Student: This helical minibinder covers a patch of strands and loops on translation initiation factor 5A from the DPANN group.

The target sequence is MEVERKELKELKPGKLVVIDGEPCRVVDISISKPGKHGEAKARVSAVSLFSGKKKNILGPGDMRVDVPILIRKTAQVIALMGDRAQLMDMESYETYEEDIPEDMKGKLEAGQEVEVWEILGRRLISRVR

The starting binder is QEISEEAKKAFLKYVKENAESEEQYERYAKYVLDLIEEEGWTFDEMVQFVAQMFGVKDKEALKKRIEELMNQ

Co-folded model of the target and the binder:
């Protein structure tokens, strides 16, 4: 999985960023005015897509950060297996298993099509299509 | 499909009700408006974003609250 390098101050709410090896969605950014020390500082708050935990980056606005490349796929639910689902990619017909997100447990049925995000070598069921 | 004006107003009202300060409200309101108007986010995407913004775990409860605010 690929990333793009961007400056910390370029991040916008709603965008993705890698923090501690996890893909996170930016929910807040504040930039301080430069003092006599020169460089403005940026504080970015984000929420991990997988753990749901809030994370922060504080640093110079020109500090480089990784922005993950997101690939969106459609998959069909083949079977439900407790807290996991067997899915089939609708382009390749590859089958695989993936965790059912907590907010989707009890809401999936075999035969449904779902959107699956591929990001940093991981998969996440994002919504029912 | 674009978020209706009623939904946009409801999200902004929700941000107003939950912001910790006027400064936070002004920042968060701008983020919400930019995502709706410039990025074209859907209703469900905005519910998820606002839940993350305020640390709300129960997204369905948030969705219902937004729907209630749409009818005020």
């Amino acid at each position: 999985m690929e990333v793009e390098r961007k400056e910390l101050k370029e991040l916008k709410p709603g965008k993705l960023v890698v923090i501690d090896g996890e893909p996170c969605r930016v929910v807040d950014i504040s930039i301080s005015k430069p003092g006599k020390h020169g460089e403005a500082k940026a504080r970015v708050s984000a929420v991990s897509l997988f753990s749901g935990k809030k994370k922060n980056i504080l640093g110079p606005g020109d500090m480089r950060v990784d922005v993950p490349i997101l690939i969106r796929k459609t998959a069909q639910v083949i079977a439900l297996m407790g807290d996991r689902a067997q899915l089939m990619d609708m382009e390749s017909y590859e089958t695989y298993e993936e965790d059912i997100p907590e907010d989707m447990k009890g809401k999936l049925e075999a035969g449904q099509e779902v959107e699956v995000w591929e990001i940093l070598g991981r998969r996440l069921i994002s919504r029912v299509r | 499909q674009e978020i209706s004006e009623e939904a946009k107003k409801a999200f902004l009202k929700y941000v107003k009700e939950n912001a910790e300060s006027e400064e936070q409200y002004e920042r968060y309101a701008k983020y919400v408006l930019d995502l709706i108007e410039e990025e074209g986010w859907t209703f469900d995407e905005m519910v998820q974003f606002v839940a993350q913004m305020f640390g709300v775990k129960d997204k369905e409860a948030l969705k219902k609250r937004i729907e209630e605010l749409m009818n005020q």

What is that surface like?

Tutor: The target offers a small nonpolar area at P13, G14, V27 and V47, bordered by charged residues such as R25, D28, D103 and K107. All structures and binding effects here are computed, not measured. Each variant is compared with the template, the best design so far.

Student: The binder's W41, in a loop, rests on the target's G14, and F49, in helix 3, covers P13, G14 and V27. What does W41Y/F49W do?

Tutor: It is expected to reduce affinity greatly, and no reliable complex emerges. Ring size may matter against this patch, though either substitution could be responsible.

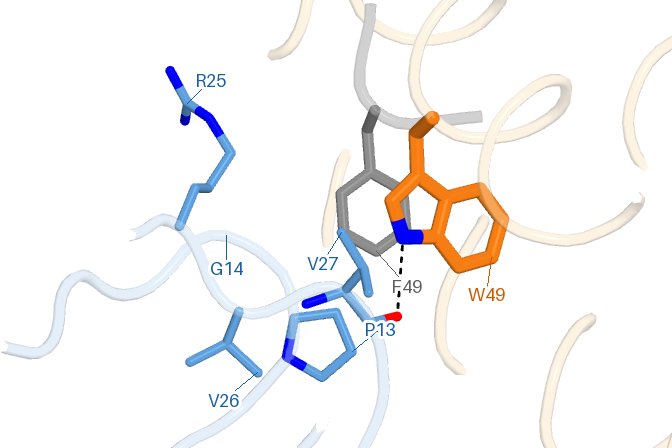
F49W near target P13, G14 and V27, with the old side chain gray, the new one orange and target residues blue. Throughout, dashed lines are the polar contacts of just the one model drawn; the text goes by what most predictions agree on, which may be fewer bonds.

Student: Y28, in binder helix 2, lies against the target's D28. What about Y28Q/W41L?

Tutor: A large loss of affinity is expected, with the binder's placement uncertain. Removing two aromatic rings probably sacrifices packing surface.

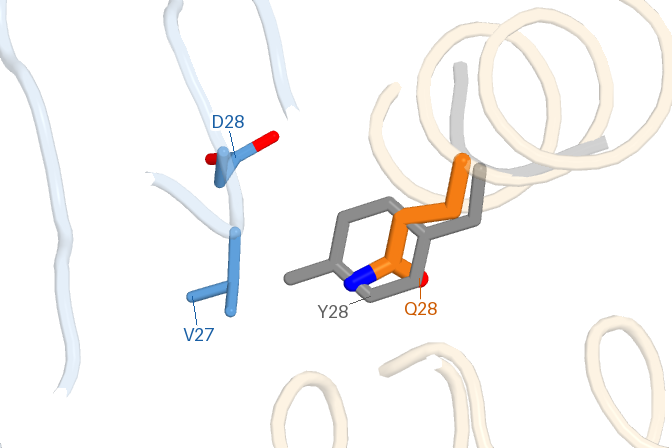
Y28Q beside target V27 and D28.

Student: L35, in helix 2, only grazes the target's P13 and G14, while Q48, in helix 3, has no lasting partner. And L35N/Q48R?

Tutor: This pair is expected to enhance affinity and becomes the template. N35 hydrogen-bonds to the P13 backbone, while R48 forms a salt bridge with D103 and a hydrogen bond to the S126 backbone. The binder's E45 also pairs with R127, although Q52 loses its bond to R25. Giving two underused positions polar partners plausibly explains the gain.

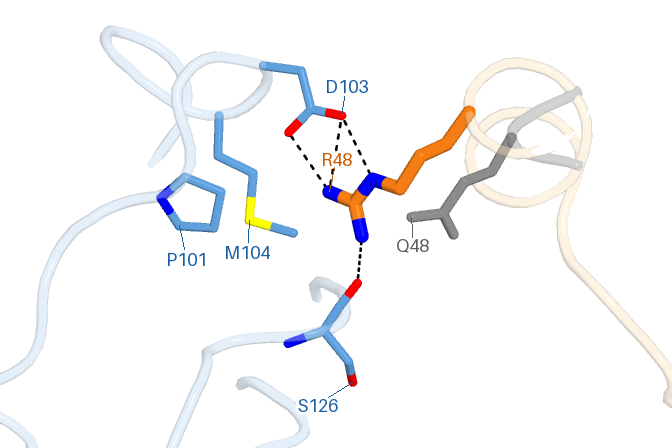
Q48R with target P101, D103, M104 and S126.

Student: Y31, in helix 2, packs against the target's P13 and D28 and hydrogen-bonds to D28 and the I29 backbone. E45, in helix 3, pairs with R127 but sits near the target's E115. How does Y31I/E45A fare?

Tutor: Affinity is expected to fall sharply, and the model finds no convincing arrangement. Neither new side chain can hydrogen-bond, which may be the cost.

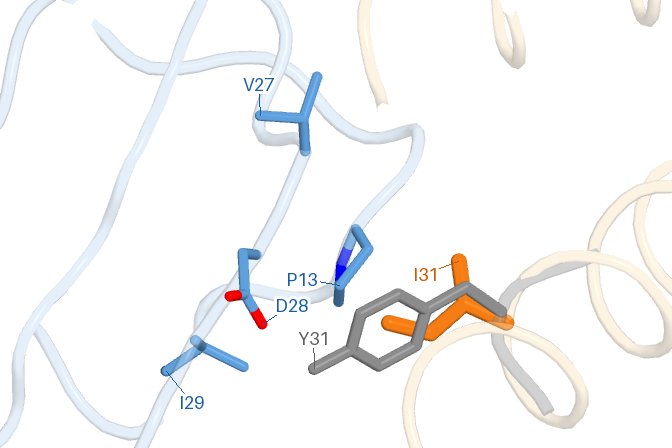
Y31I, overlaid on the template's pose, near target P13, D28 and I29.

Student: R48 holds the target's D103 and S126, and F49 now touches R25 as well. What happens with R48E/F49Y?

Tutor: It is expected to reduce affinity severely, leaving no trustworthy pose. Glutamate could repel D103, and tyrosine may bury a hydroxyl without a partner.

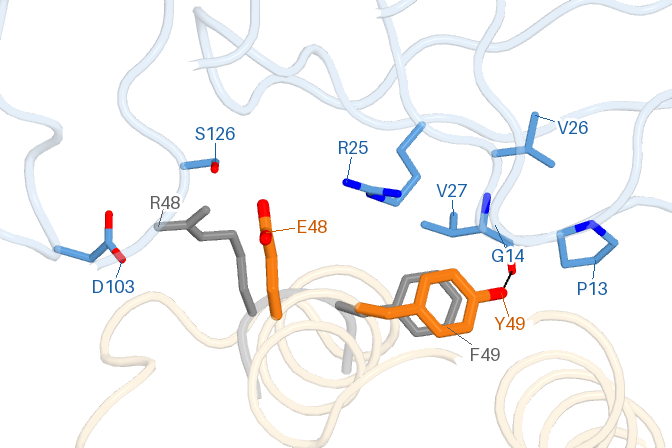
R48E/F49Y with target P13, G14, V27, D103 and S126.

Student: N35 bonds to the target's P13 backbone, and E60, in helix 4, pairs with K107. Suppose we take N35D/E60K?

Tutor: Expect a steep drop in affinity, with docking unresolved. Aspartate cannot donate a hydrogen bond to a backbone carbonyl, and lysine would probably face a like charge in K107.

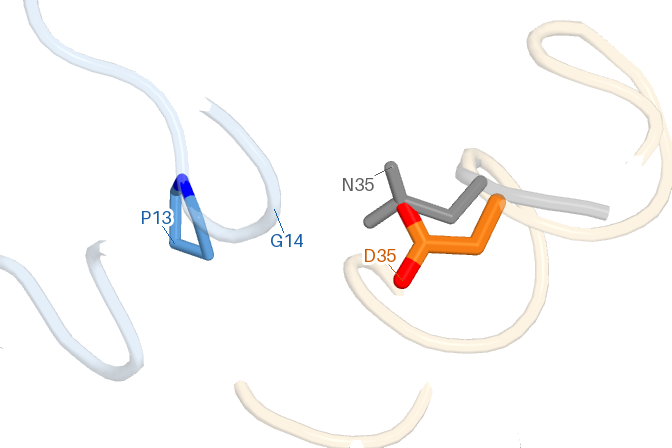
N35D, overlaid on the template's pose, beside target P13 and G14.

Student: In helix 2, R27 forms a salt bridge with the target's D28, which Y28 packs against and hydrogen-bonds to. What of R27Y/Y28H?

Tutor: Much weaker binding is expected, and no pose is dependable. The acidic D28 would lose a positive partner, which is one possible cause.

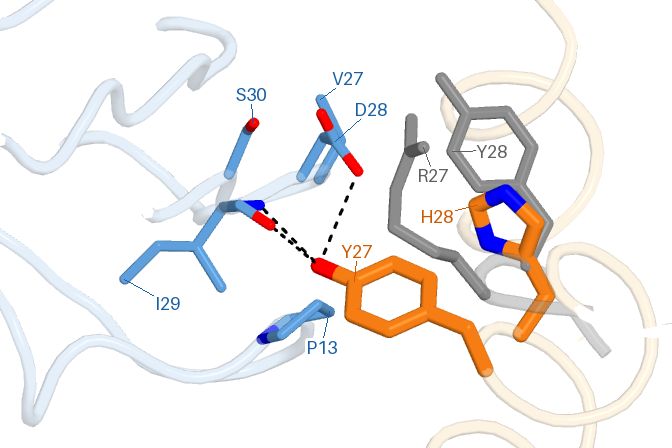
R27Y/Y28H around target V27, D28 and I29.

Student: Both R48 and K59, from helix 4, contact the target's D103. Does R48K/K59D change much?

Tutor: Yes, it is expected to reduce affinity substantially. K48 keeps the salt bridge but lacks the S126 bond, while D59 brings negative charge close to D103. Both changes could contribute.

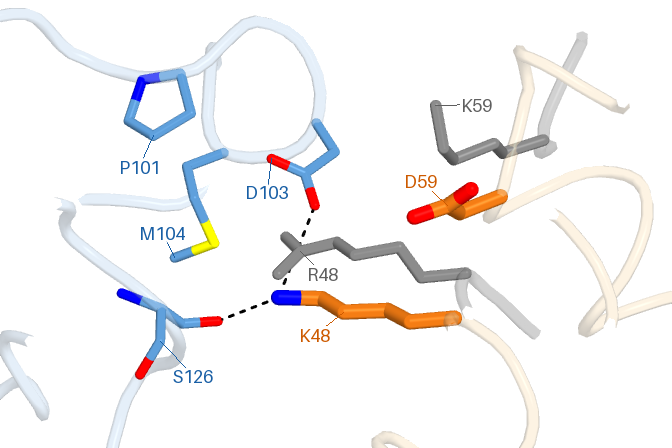
R48K/K59D with target D103 and S126.

Student: The binder's loop residue T42 leans on the target's R127, and K63, in helix 4, sits near the like-charged K107. What about T42E/K63R?

Tutor: Here affinity is expected to rise, so both substitutions join the template. E42 forms a salt bridge with R127, E45 switches to the target's R72, and Q52 regains its bond to R25. R63 remains near K107, so the added charge pairing is the likelier explanation, though neither substitution is tested alone.

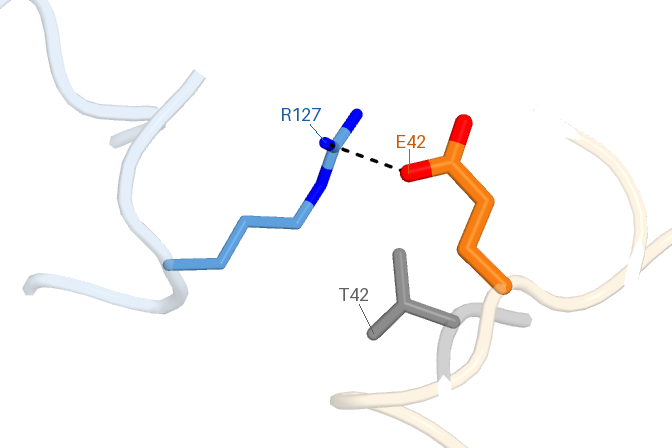
T42E beside target R127.

Student: With Y28 against the target's D28 and E60 paired with K107, what does Y28W/E60T do?

Tutor: It is expected to cut affinity heavily, and the complex cannot be placed with confidence. Tryptophan may fit poorly, and threonine cannot supply the salt bridge.

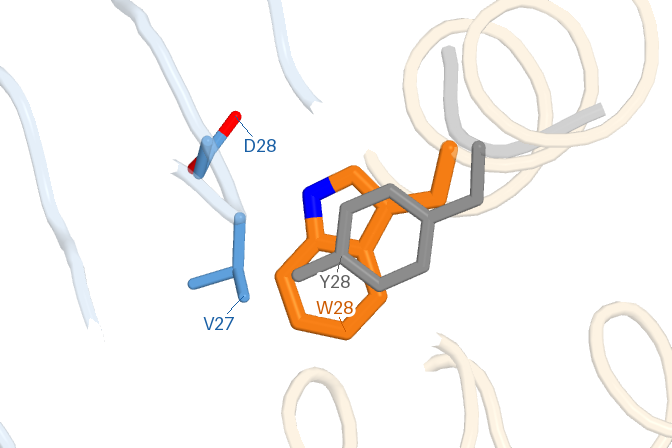
Y28W near target V27 and D28.

Student: R27 pairs with the target's D28, and F49 covers P13, G14, R25 and V27. How about R27V/F49H?

Tutor: Again the expected loss of affinity is large, with no clear binding mode. Valine removes the charge, and histidine is probably too polar to replace phenylalanine here.

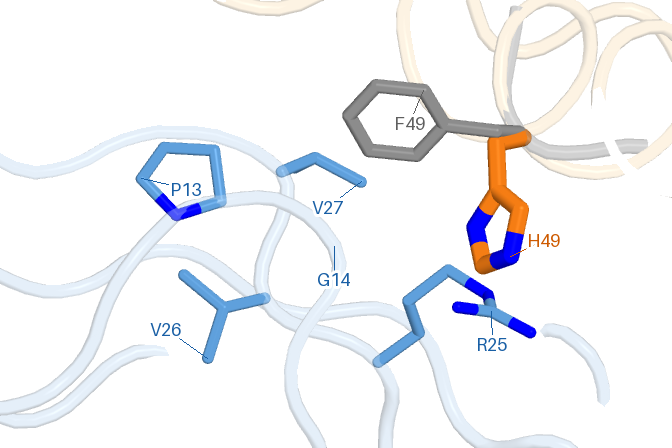
F49H, overlaid on the template's pose, near target P13, G14, R25 and V27.

Student: Q52, in helix 3, hydrogen-bonds to the target's R25 and touches V47, while R48 engages D103 and S126. And R48Y/Q52T?

Tutor: That variant is expected to reduce affinity markedly. Y48 settles against the target's W117 instead, and T52 touches V27 and V47 but not R25. The E42 salt bridge also disappears, though the binder's D44 picks up R127. The new contacts apparently cannot repay those lost.

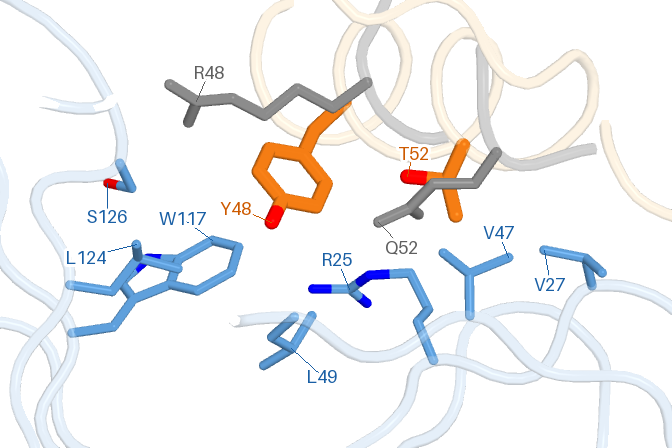
R48Y/Q52T with target R25, V27, V47, W117 and S126.

Student: The binder's loop residue E39 forms a salt bridge with the target's K15, and Q52 reaches R25 and V47. What follows from E39Q/Q52D?

Tutor: A major decline in affinity is expected. Q39 keeps only a hydrogen bond to K15, and D52 touches V47 without engaging R25. Aspartate may be too short, and a charge beside valine is probably costly.

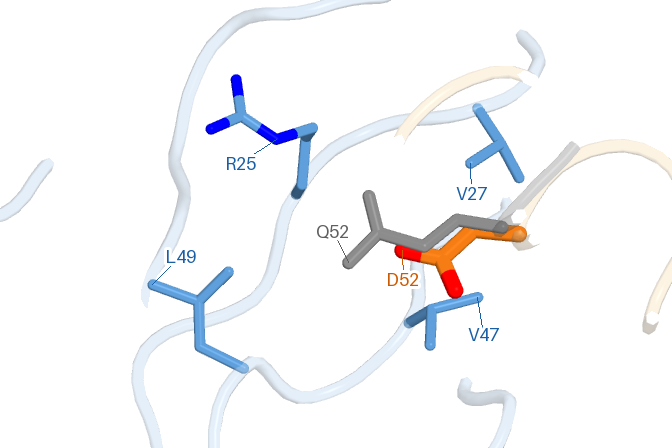
Q52D among target R25, V27, V47 and L49.

Student: What if E39W/R48T replaces the partners of the target's K15, D103 and S126?

Tutor: Affinity is expected to suffer badly. W39 lies against K15, but T48 finds no stable contact. The N35 bond to P13 goes too, as does the packing of the binder's M53 on V27. Losing two salt bridges likely matters.

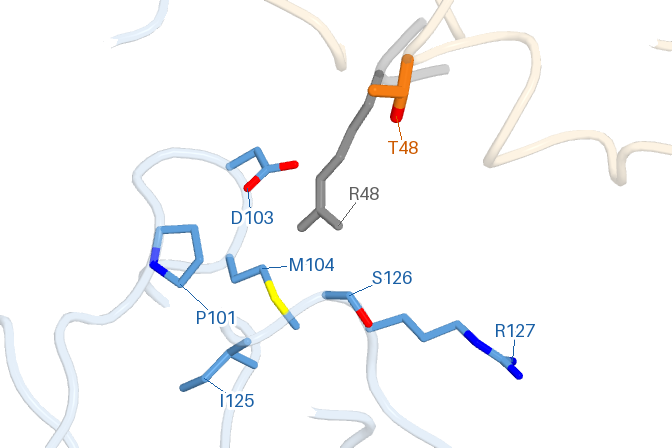
R48T near target D103, S126 and R127.

Student: Y31 still contacts the target's P13, D28 and I29, and E45 pairs with R72. What is predicted for Y31R/E45Q?

Tutor: It is expected to reduce affinity drastically, with the pose left in doubt. Arginine might pair with D28 but would probably not reproduce the ring's packing on P13, and glutamine gives up a charge.

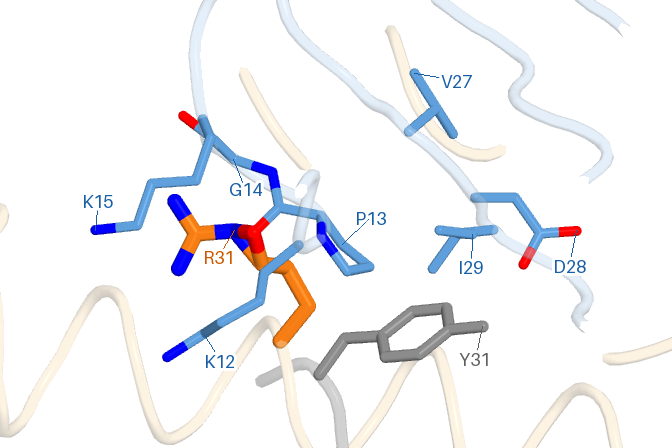
Y31R near target P13, K15, D28 and I29.

Student: Y28 and Y31 both pack against the target's D28. How does Y28F/Y31H compare?

Tutor: Its expected affinity is far lower. F28 still touches D28, and H31 keeps the packing and the D28 hydrogen bond. The I29 backbone bond disappears, along with the E45 link to R72 and the Q52 link to R25, but these losses do not clearly explain so large an effect.

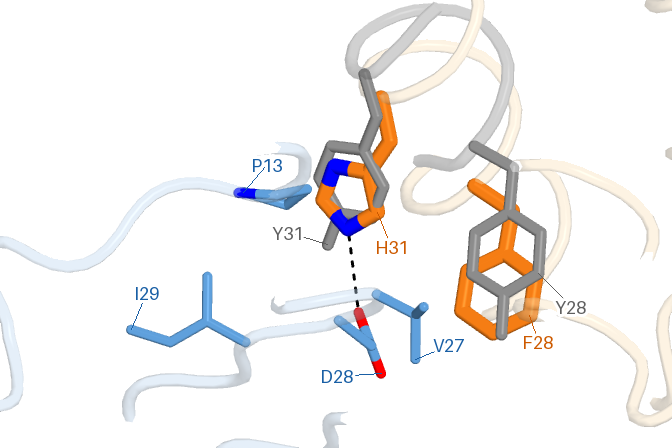
Y28F/Y31H with target P13, V27, D28 and I29.

Student: E39 pairs with the target's K15, and M53, in helix 3, rests on V27. What about E39S/M53L?

Tutor: This is expected to lower affinity considerably, and no credible complex forms in the model. Serine loses the salt bridge, and branched leucine may fit V27 less well than flexible methionine.

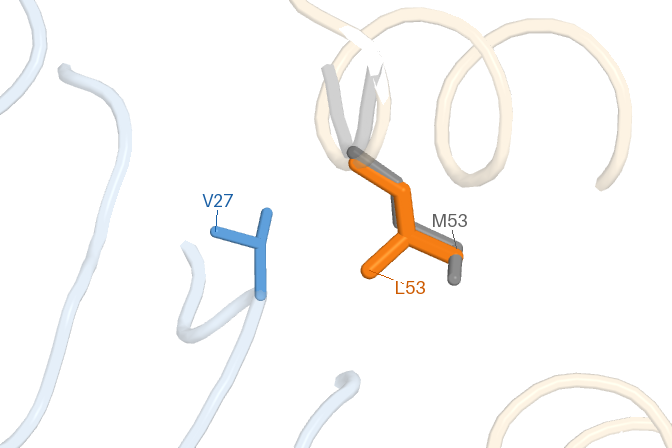
M53L, overlaid on the template's pose, beside target V27.

Student: E45 pairs with the target's R72, and Q52 bonds to R25 while touching V47. What does E45D/Q52M do?

Tutor: It is expected to enhance affinity and is carried forward. D45 pairs with R127, and M52 packs against R25 and V47. The binder's G40 backbone also bonds to R127, and its E38 takes over K15 from E39. Methionine plausibly suits valine and the nonpolar stem of arginine, but the credit cannot be divided between the substitutions.

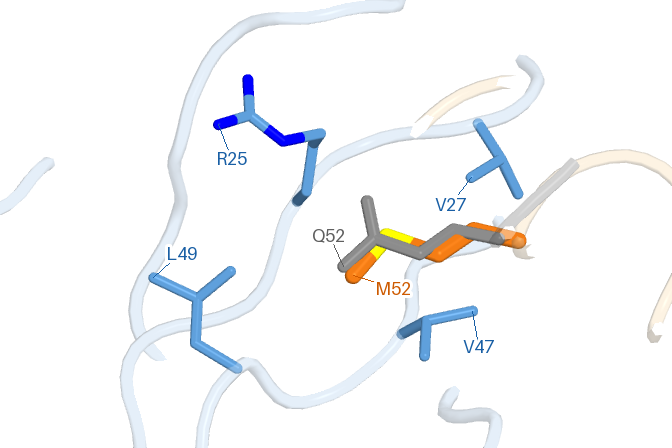
Q52M among target R25, V27, V47 and L49.

Student: Which design is best overall?

Tutor: The one carrying L35N/T42E/E45D/Q48R/Q52M/K63R. It is expected to bind far more strongly than the starting design, and its interface is predicted with confidence.

Its sequence is QEISEEAKKAFLKYVKENAESEEQYERYAKYVLDNIEEEGWEFDDMVRFVAMMFGVKDKEALRKRIEELMNQ

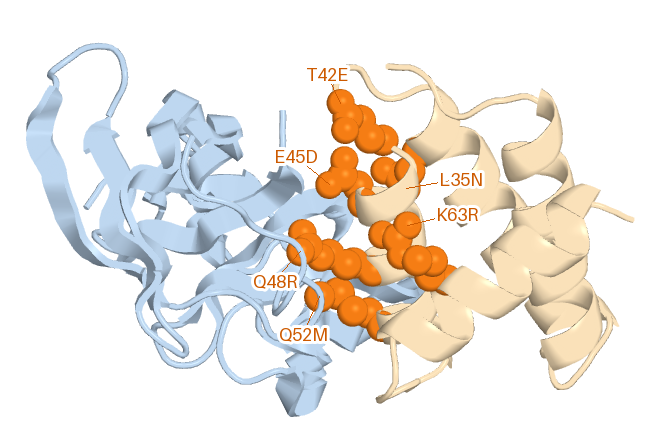
The final complex, with the target pale blue, the binder pale orange and side chains that differ from the start as orange spheres.

Student: So what does this target want from a binder?

Tutor: The predictions favor an aromatic and methionine core: binder Y31, W41, F49, M52 and M53 over the target's P13, G14, R25, V27 and V47. Around it they favor matched polar partners, with R27 and Y31 at D28, N35 at the P13 backbone, and R48 reaching both D103 and S126. Acidic side chains suit the basic rim, with E38 or E39 at K15, E42 and D45 at R127, and E60 at K107.

They disfavor swapping the rings at binder positions 28, 31, 41 and 49, replacing R48, putting short polar residues at 52, or placing acids near the target's D103. Since every variant changes two positions, these preferences for individual residues remain inferences.